Designing a nanobody against a bacterial aldoketomutase

An arginine sits right beside an aspartate in a loop of this bacterial aldoketomutase, presenting opposite charges at a site made mostly of loops. The effects described here come from structures predicted by computer and assessed at the interface, not from measurements.

Target sequence: MKYLHTMVRITNIEDSLRFYRDGLGLEEVRRSENEKGRYTLIFLRAPGDEGGEVELTYNWDPETYGGGRNFGHLAYRVKDIYALCAHLQGMGVTINRPPRDGHMAFVRSPDGISIELIQDGRLDPQEPWASMPNTGSW

Starting nanobody sequence: QVQLQESGGGLVQAGGSLRLSCAVSGISVRWLTYYWYRQAPGKQRELVAIIRIDGDTSYADSAKGRFTISRDNTKNTVYLQMDNLKPEDTAVYYCNADRGIPDYWGQGTQVTVSS

Predicted starting complex, target first:
Amino acid sequence: MKYLHTMVRITNIEDSLRFYRDGLGLEEVRRSENEKGRYTLIFLRAPGDEGGEVELTYNWDPETYGGGRNFGHLAYRVKDIYALCAHLQGMGVTINRPPRDGHMAFVRSPDGISIELIQDGRLDPQEPWASMPNTGSW
Amino acid sequence: QVQLQESGGGLVQAGGSLRLSCAVSGISVRWLTYYWYRQAPGKQRELVAIIRIDGDTSYADSAKGRFTISRDNTKNTVYLQMDNLKPEDTAVYYCNADRGIPDYWGQGTQVTVSS
């Protein structure tokens, strides 16, 4: 058995690629359209990873999606959590749980998908992150 | 339900010592990361110290070499030992445990350092 991907639905391809590709640094590995089904699939993966894809499903007909409490989050190990959180914040992404301990943070996609970021290795606490309040939910 | 209760604050002369306690109920102290924060009047809350699940510790620059965070699993308590206290250490000190939602906080304990 091999894990392949998790699928999440998106409402706007450009907004999602700005978040997942430009923000998180994921790479697009393939894309397809199904004219009869009226959807576009986009598969993203962390650079250098051999598995663990996220599938972005864009339905061409407009829909409204709700989060619920059952699904938790996606998680990525990151090289420098401070640099990544600063980059995301500069793009207008809210840091719901800042990396107060230099170890872990949470953000949300444009469609409200919770993303956990975990620092590879250890960093000392660093301002402004160490004293930044938690906001929202994750 | 998890609850955090700080104690051990008070008035102390510069150069003195205090030990703050954070009594933890509703969960074993060993399962969470704990933080000490402080807030002086008119200032933003700032980090003082961290103790992680594995016992690893980190300190803000203002606390390094003077303050020590620890925990006692048998008493279910987190401590902040504060040595060589300075007037700028005067603040309300808060114990925090971050478990997503809810984020657990104590009510705070006042530390006043006179010159």

Residues are numbered sequentially along each chain, not by an antibody scheme. Each step edits the template, meaning the best design so far, and is compared with it.

1. Would you expect the binder edits S58N and N96S to loosen its hold on the target? Yes, the predicted hold is far looser. In the template, Ser58 in CDR2 rests against the target's Pro125, and Asn96 in CDR3 hydrogen-bonds to the target's Arg100. The variant cannot be placed reliably, so its contacts are unknown. Serine may be too short to reach the arginine, or asparagine may fit poorly beside the proline. The template stays.

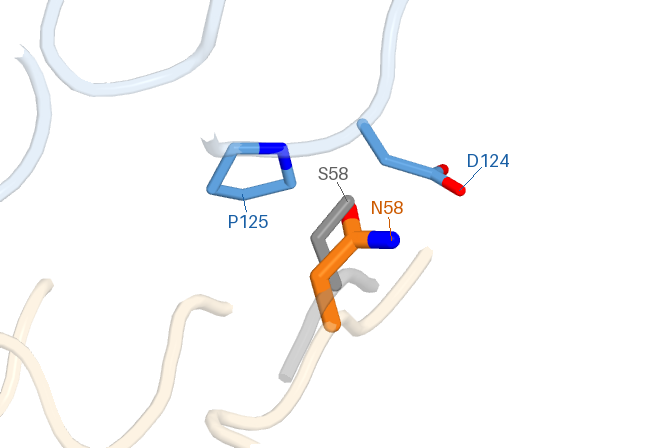
S58N near the target's Asp124 and Pro125, with the old side chain gray, the new one orange and target residues blue. These views use one predicted model apiece and draw its polar contacts as dashes; only those that persist from model to model count as bonds in the text.

2. Is the S28D, R52Y, I101L variant going to bind worse? No, it is predicted to bind far better, and it becomes the template. In CDR2, Arg52 held a positive charge close to the target's Arg122. Tyr52 keeps the hydrogen bond to the backbone of the target's Asp101 and lies against both residues, plausibly relieving repulsion. In CDR3, Leu101 meets the target's Trp138, where isoleucine met Ser137. Binder position 28 makes no lasting contact either way. The binder's Asp98 also gains a hydrogen bond to the target's Asn134, while its Asp56 stops pressing against Arg122. No single edit can take the credit.

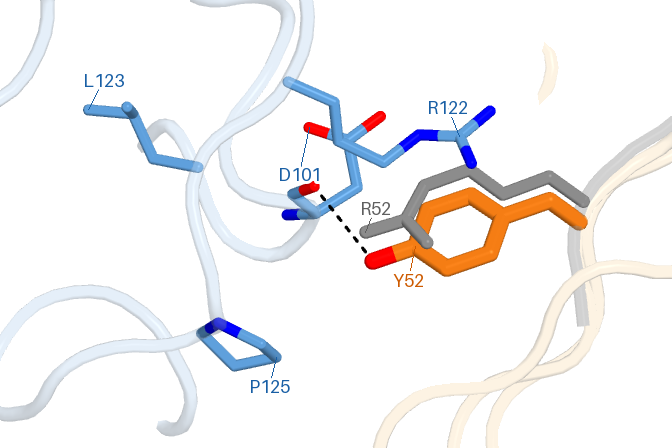
R52Y with the target's Asp101, Arg122, Leu123 and Pro125.

3. Assume Y35K and D98R were introduced. Is binding predicted to drop? Yes, steeply, so neither is kept. The binder's Tyr35, in CDR1, hydrogen-bonds to the target's Arg97 and leans on Arg100 and Asp101, while its Asp98 forms salt bridges with Arg97 and Arg100. No trustworthy arrangement emerges for the variant, but placing positive side chains beside those arginines probably turns attraction into repulsion.

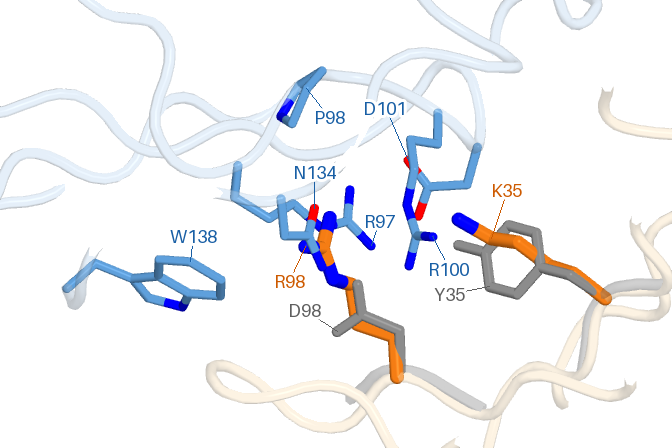
D98R and Y35K laid onto the earlier design's pose, near the target's Arg97, Arg100 and Asp101.

4. Would you expect Y52F with D98A to loosen the hold? Yes, the modelled hold is much looser, and the template stands. Phenylalanine keeps the ring at binder position 52 but lacks the hydroxyl for bonding to the target's Asp101 backbone. Alanine at 98 has no charge to pair with the target's Arg97 and Arg100. Either loss could matter, and the predicted complex is too uncertain to say more.

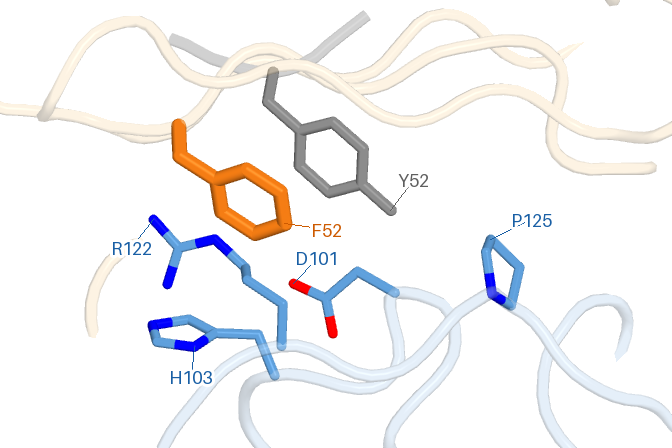
Y52F with the target's Asp101, His103, Arg122 and Pro125.

5. Is the Y52L, D56G, D98E variant going to bind worse? Yes, far worse in the prediction, and it is dropped. The binder's Leu52 only grazes the target's Asp101 and Arg122, losing tyrosine's hydrogen bond. Gly56 gives up the salt bridge to Arg122. Glu98 still pairs with the target's Arg97 and Arg100 and bonds to Asn134, so the visible damage lies mainly in CDR2.

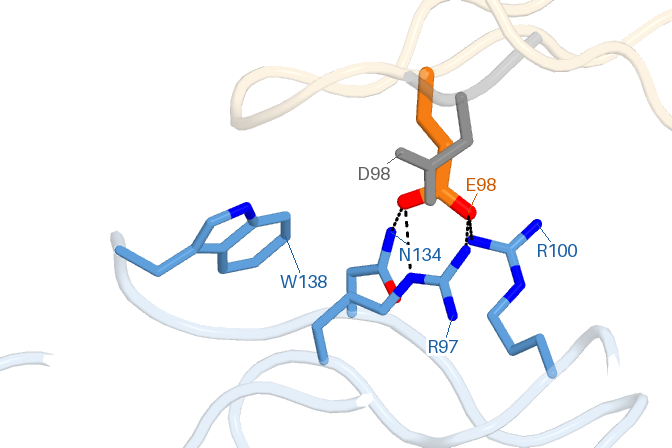
D98E with the target's Arg97, Arg100, Asn134 and Trp138.

6. Assume R30S and S58A were introduced. Is binding predicted to drop? No, it is predicted to rise, and both edits enter the template. The binder's Ala58 sits against the target's Pro125 as serine did, and a methyl group may suit that nonpolar ring better than a hydroxyl. Position 30 in CDR1 has no consistent contact before or after, though shedding a positive charge might help against an arginine-rich site. The contacts alone do not explain the gain.

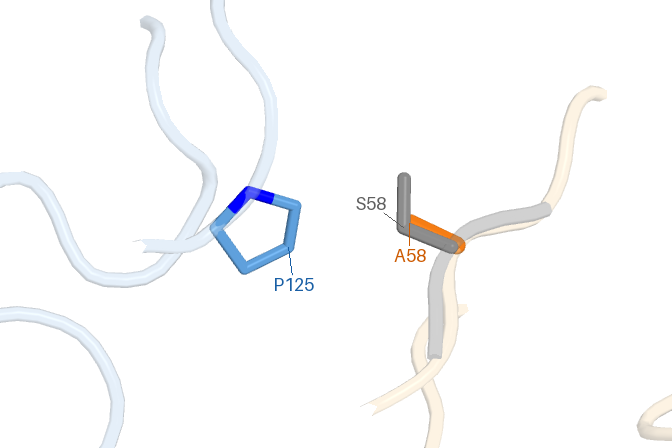
S58A beside the target's Pro125.

7. Would you expect Y52M, D56R and L101F to loosen the hold? Yes, the computed hold loosens greatly, and the template is unchanged. Methionine lacks the binder's Tyr52 hydroxyl, and arginine at 56 replaces a salt bridge to the target's Arg122 with a like charge. Phenylalanine adds bulk where the binder's Leu101 nestles against the target's Gly136, Ser137 and Trp138. With no dependable placement for the variant, each remains only a possible cause.

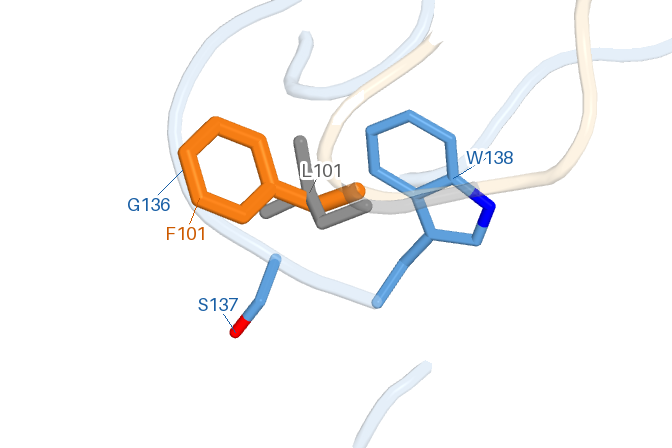
L101F with the target's Gly136, Ser137 and Trp138.

8. Is the I50F, D98E variant going to bind worse? Yes, it is predicted to be much worse, and it is set aside. In CDR2, Phe50 keeps isoleucine's contact with the target's Pro125 and also reaches Asp101, but the binder's Tyr35 loses its own contact with that aspartate. Glu98 retains the salt bridges and bonds to the target's Asn134, yet brings its negative charge close to Asp101. Crowding by the ring, repulsion from the longer acid, or both may be responsible.

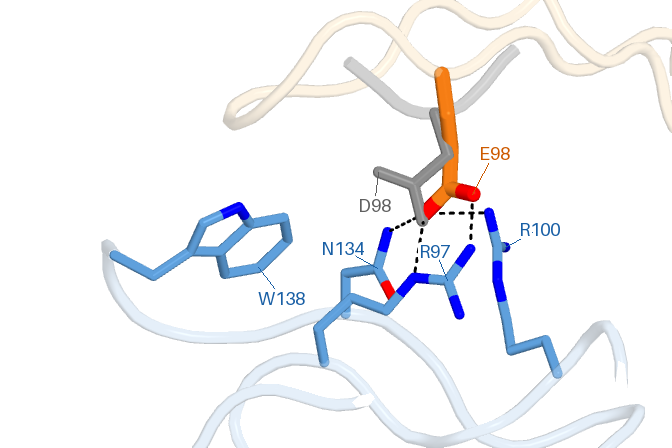
D98E among the target's Arg97, Arg100, Asn134 and Trp138.

9. Assume Y35E, N96Q and L101I were introduced. Is binding predicted to drop? Yes, sharply, and none is carried forward. The variant settles into no credible position. Glutamate at binder position 35 might attract the target's arginines, but it removes the ring that lay against Arg100 and Asp101 and puts an acid near that aspartate. The other edits more gently reshape the binder's contacts with the target's Arg100 and the Trp138 loop.

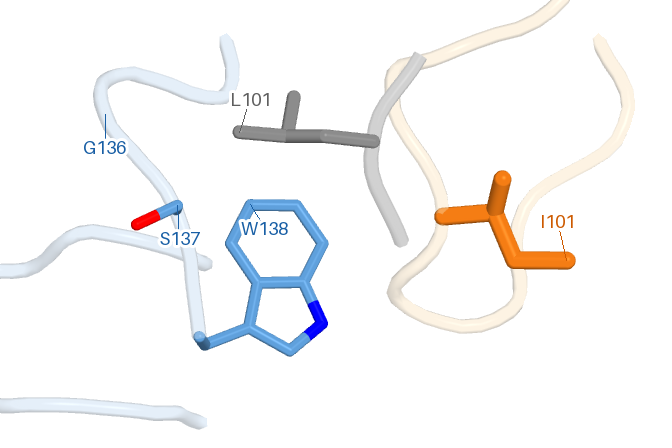
L101I laid onto the earlier design's pose, near the target's Gly136, Ser137 and Trp138.

10. Would you expect Y52P with D98Y to loosen the hold? Yes, it is predicted to loosen a great deal, so the template remains. Proline cannot supply the binder's hydrogen bond to the target's Asp101 backbone and may distort CDR2. Tyrosine at 98 is bulky and cannot form salt bridges with the target's Arg97 and Arg100. These are chemical inferences, since the variant's placement is unresolved.

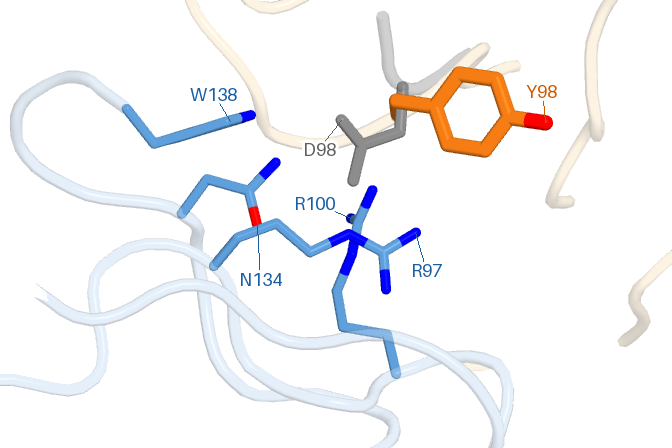
D98Y laid onto the earlier design's pose, near the target's Arg97, Arg100, Asn134 and Trp138.

11. Is the Y34S, D56G, D98E variant going to bind worse? No, it is predicted to bind about equally, and the template stays. Binder position 34 makes no regular contact in either form. Gly56 loses the salt bridge to the target's Arg122, and Glu98 keeps its salt bridges while nearing the target's Asp101. The binder's Leu101 gains contact with the target's Phe106, while its Tyr35 stops bonding to Arg97. D56G and D98E also appeared in step 5, which casts suspicion on Y52L there, although Y34S could be offsetting a cost here.

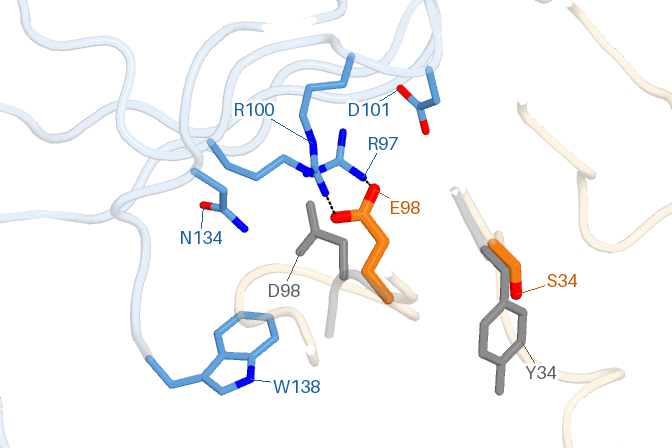
D98E and Y34S with the target's Arg97, Arg100, Asp101, Asn134 and Trp138.

12. Assume Y35F, D56E and L101I were introduced. Is binding predicted to drop? No, it is predicted to stay level, and they are not adopted. The binder's Phe35 loses the hydrogen bond to the target's Arg97 but still covers Arg100 and Asp101, suggesting that the ring matters more than the hydroxyl. Glu56 scarcely reaches the target's Arg122, so that salt bridge again looks dispensable. The binder's Ile101 holds on to the target's Ser137 and Trp138, though not Gly136.

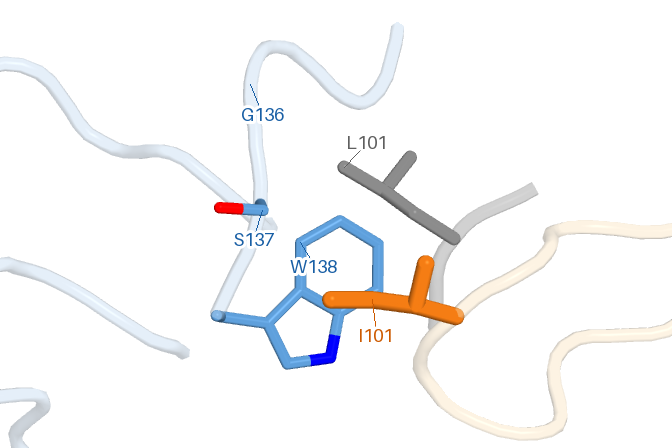
L101I with the target's Gly136, Ser137 and Trp138.

13. Would you expect I50V with Y52S to loosen the hold? Yes, the modelled hold is far weaker, and both are discarded. The binder's Val50 only brushes the target's Pro125, and Ser52 loses tyrosine's contacts with the target's Asp101 and Arg122. Serine has a hydroxyl, but apparently too little reach to use it. Shrinking both side chains probably leaves a gap under CDR2.

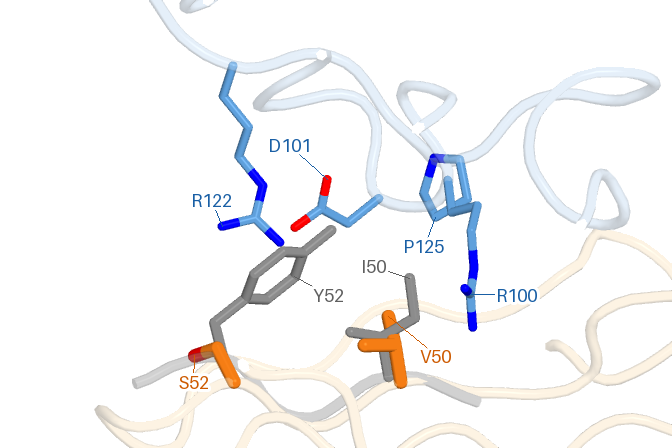
Y52S and I50V with the target's Arg100, Asp101, Arg122 and Pro125.

14. Is the N96Q, L101G, D103E variant going to bind worse? No, about equally in the prediction, so the template is retained. In CDR3, Gln96 loses the hydrogen bond to the target's Arg100, and Gly101 keeps only a faint contact with Trp138. Glu103 preserves aspartate's salt bridge to Arg100 and hydrogen bond to Asn134. A new backbone hydrogen bond from the binder's Gly100 to the target's Trp138 may compensate. With N96Q tolerated here and L101I in step 12, Y35E becomes the likeliest cause of the drop in step 9.

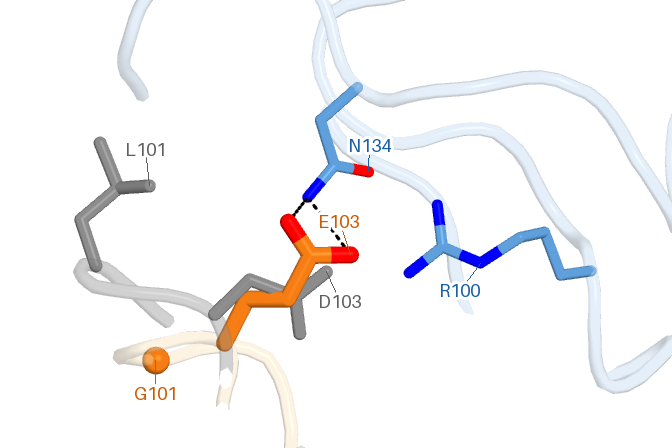
L101G and D103E near the target's Arg100 and Asn134, with the old binder laid onto the new pose.

15. Assume W31L and Y34S were introduced. Is binding predicted to drop? No, it is predicted to rise, making this the new template. Neither CDR1 position engages the target consistently, before or after. Elsewhere, the binder's Ile50 gains contact with the target's Asp101, its Leu101 with Phe106 and its Asp103 with Asn134, while its Tyr37 loses a hydrogen bond to Arg100. Trimming the aromatic side chains may let neighbouring loops settle closer, but any such effect is indirect.

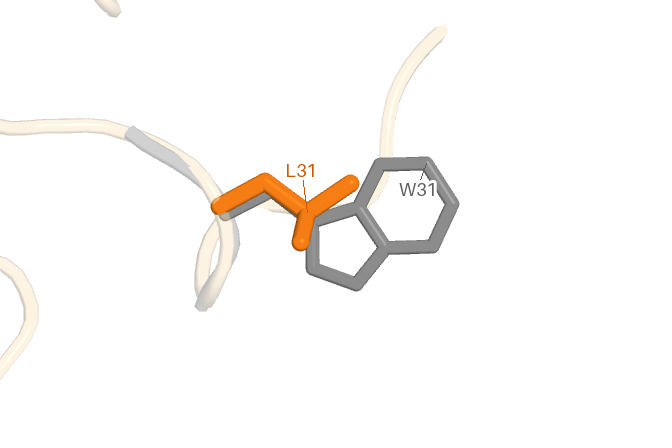
W31L, with no target residue close enough to be drawn.

16. Would you expect I53T with D98E to loosen the hold? Yes, the predicted hold loosens, and the template stands. Binder position 53 has no stable contact either way. Glu98 keeps the salt bridges and adds a hydrogen bond to the target's Asn134, but again approaches Asp101, with which the binder's Ile50 loses contact. Glutamate appears in no improved variant, perhaps because it overreaches, though it is never tested alone.

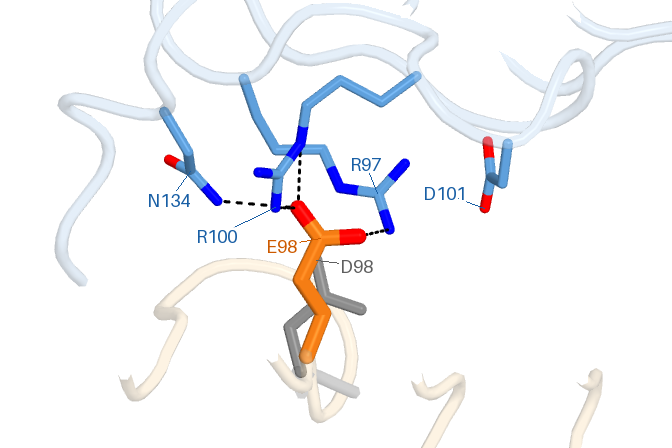
D98E with the target's Arg97, Arg100, Asp101 and Asn134.

The best design overall comes from step 15 and carries S28D, R30S, W31L, Y34S, R52Y, S58A and I101L. It is predicted to bind far better than the starting nanobody, with a confidently modelled interface.

Final sequence: QVQLQESGGGLVQAGGSLRLSCAVSGIDVSLLTSYWYRQAPGKQRELVAIIYIDGDTAYADSAKGRFTISRDNTKNTVYLQMDNLKPEDTAVYYCNADRGLPDYWGQGTQVTVSS

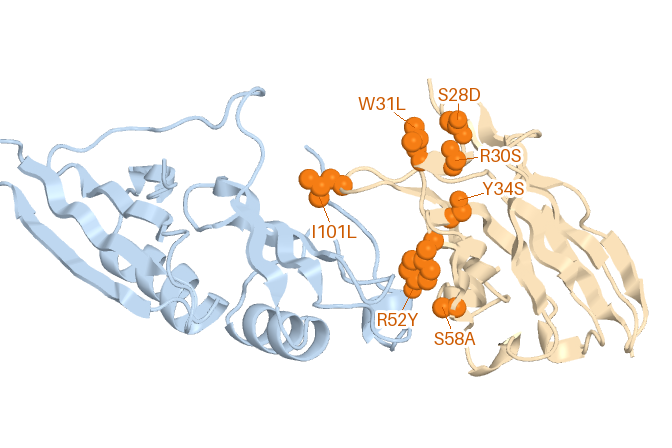
The whole final complex, with the target pale blue, the binder pale orange and side chains that differ from the start as orange spheres.

The predictions favor a binder that meets the target's arginines with acids: aspartate at 98 for Arg97 and Arg100, and aspartate or glutamate at 103 for Arg100. Binder Asp54 and Asp56 pair with the target's Arg122, although Asp56 appears replaceable. They also favor an aromatic ring at binder position 35, and tyrosine at 52 to reach the target's Asp101 backbone while lying against Arg122.

Around the target's Pro125, they favor nonpolar side chains of matched size: isoleucine at binder position 50 and alanine at 58. Framework residues Tyr37 and Leu47, never edited, hold the target's Ala130 and Ser131. Leucine at binder position 101 suits the target's Phe106 and Trp138, though smaller residues can be accommodated, and smaller side chains at 31 and 34 seem to help indirectly.

The predictions argue against positive charges facing the target's arginines, charged residues at binder position 35, removing the acid at 98, resizing Ile50 and replacing Tyr52. Each of these lessons rests on edits made in combination.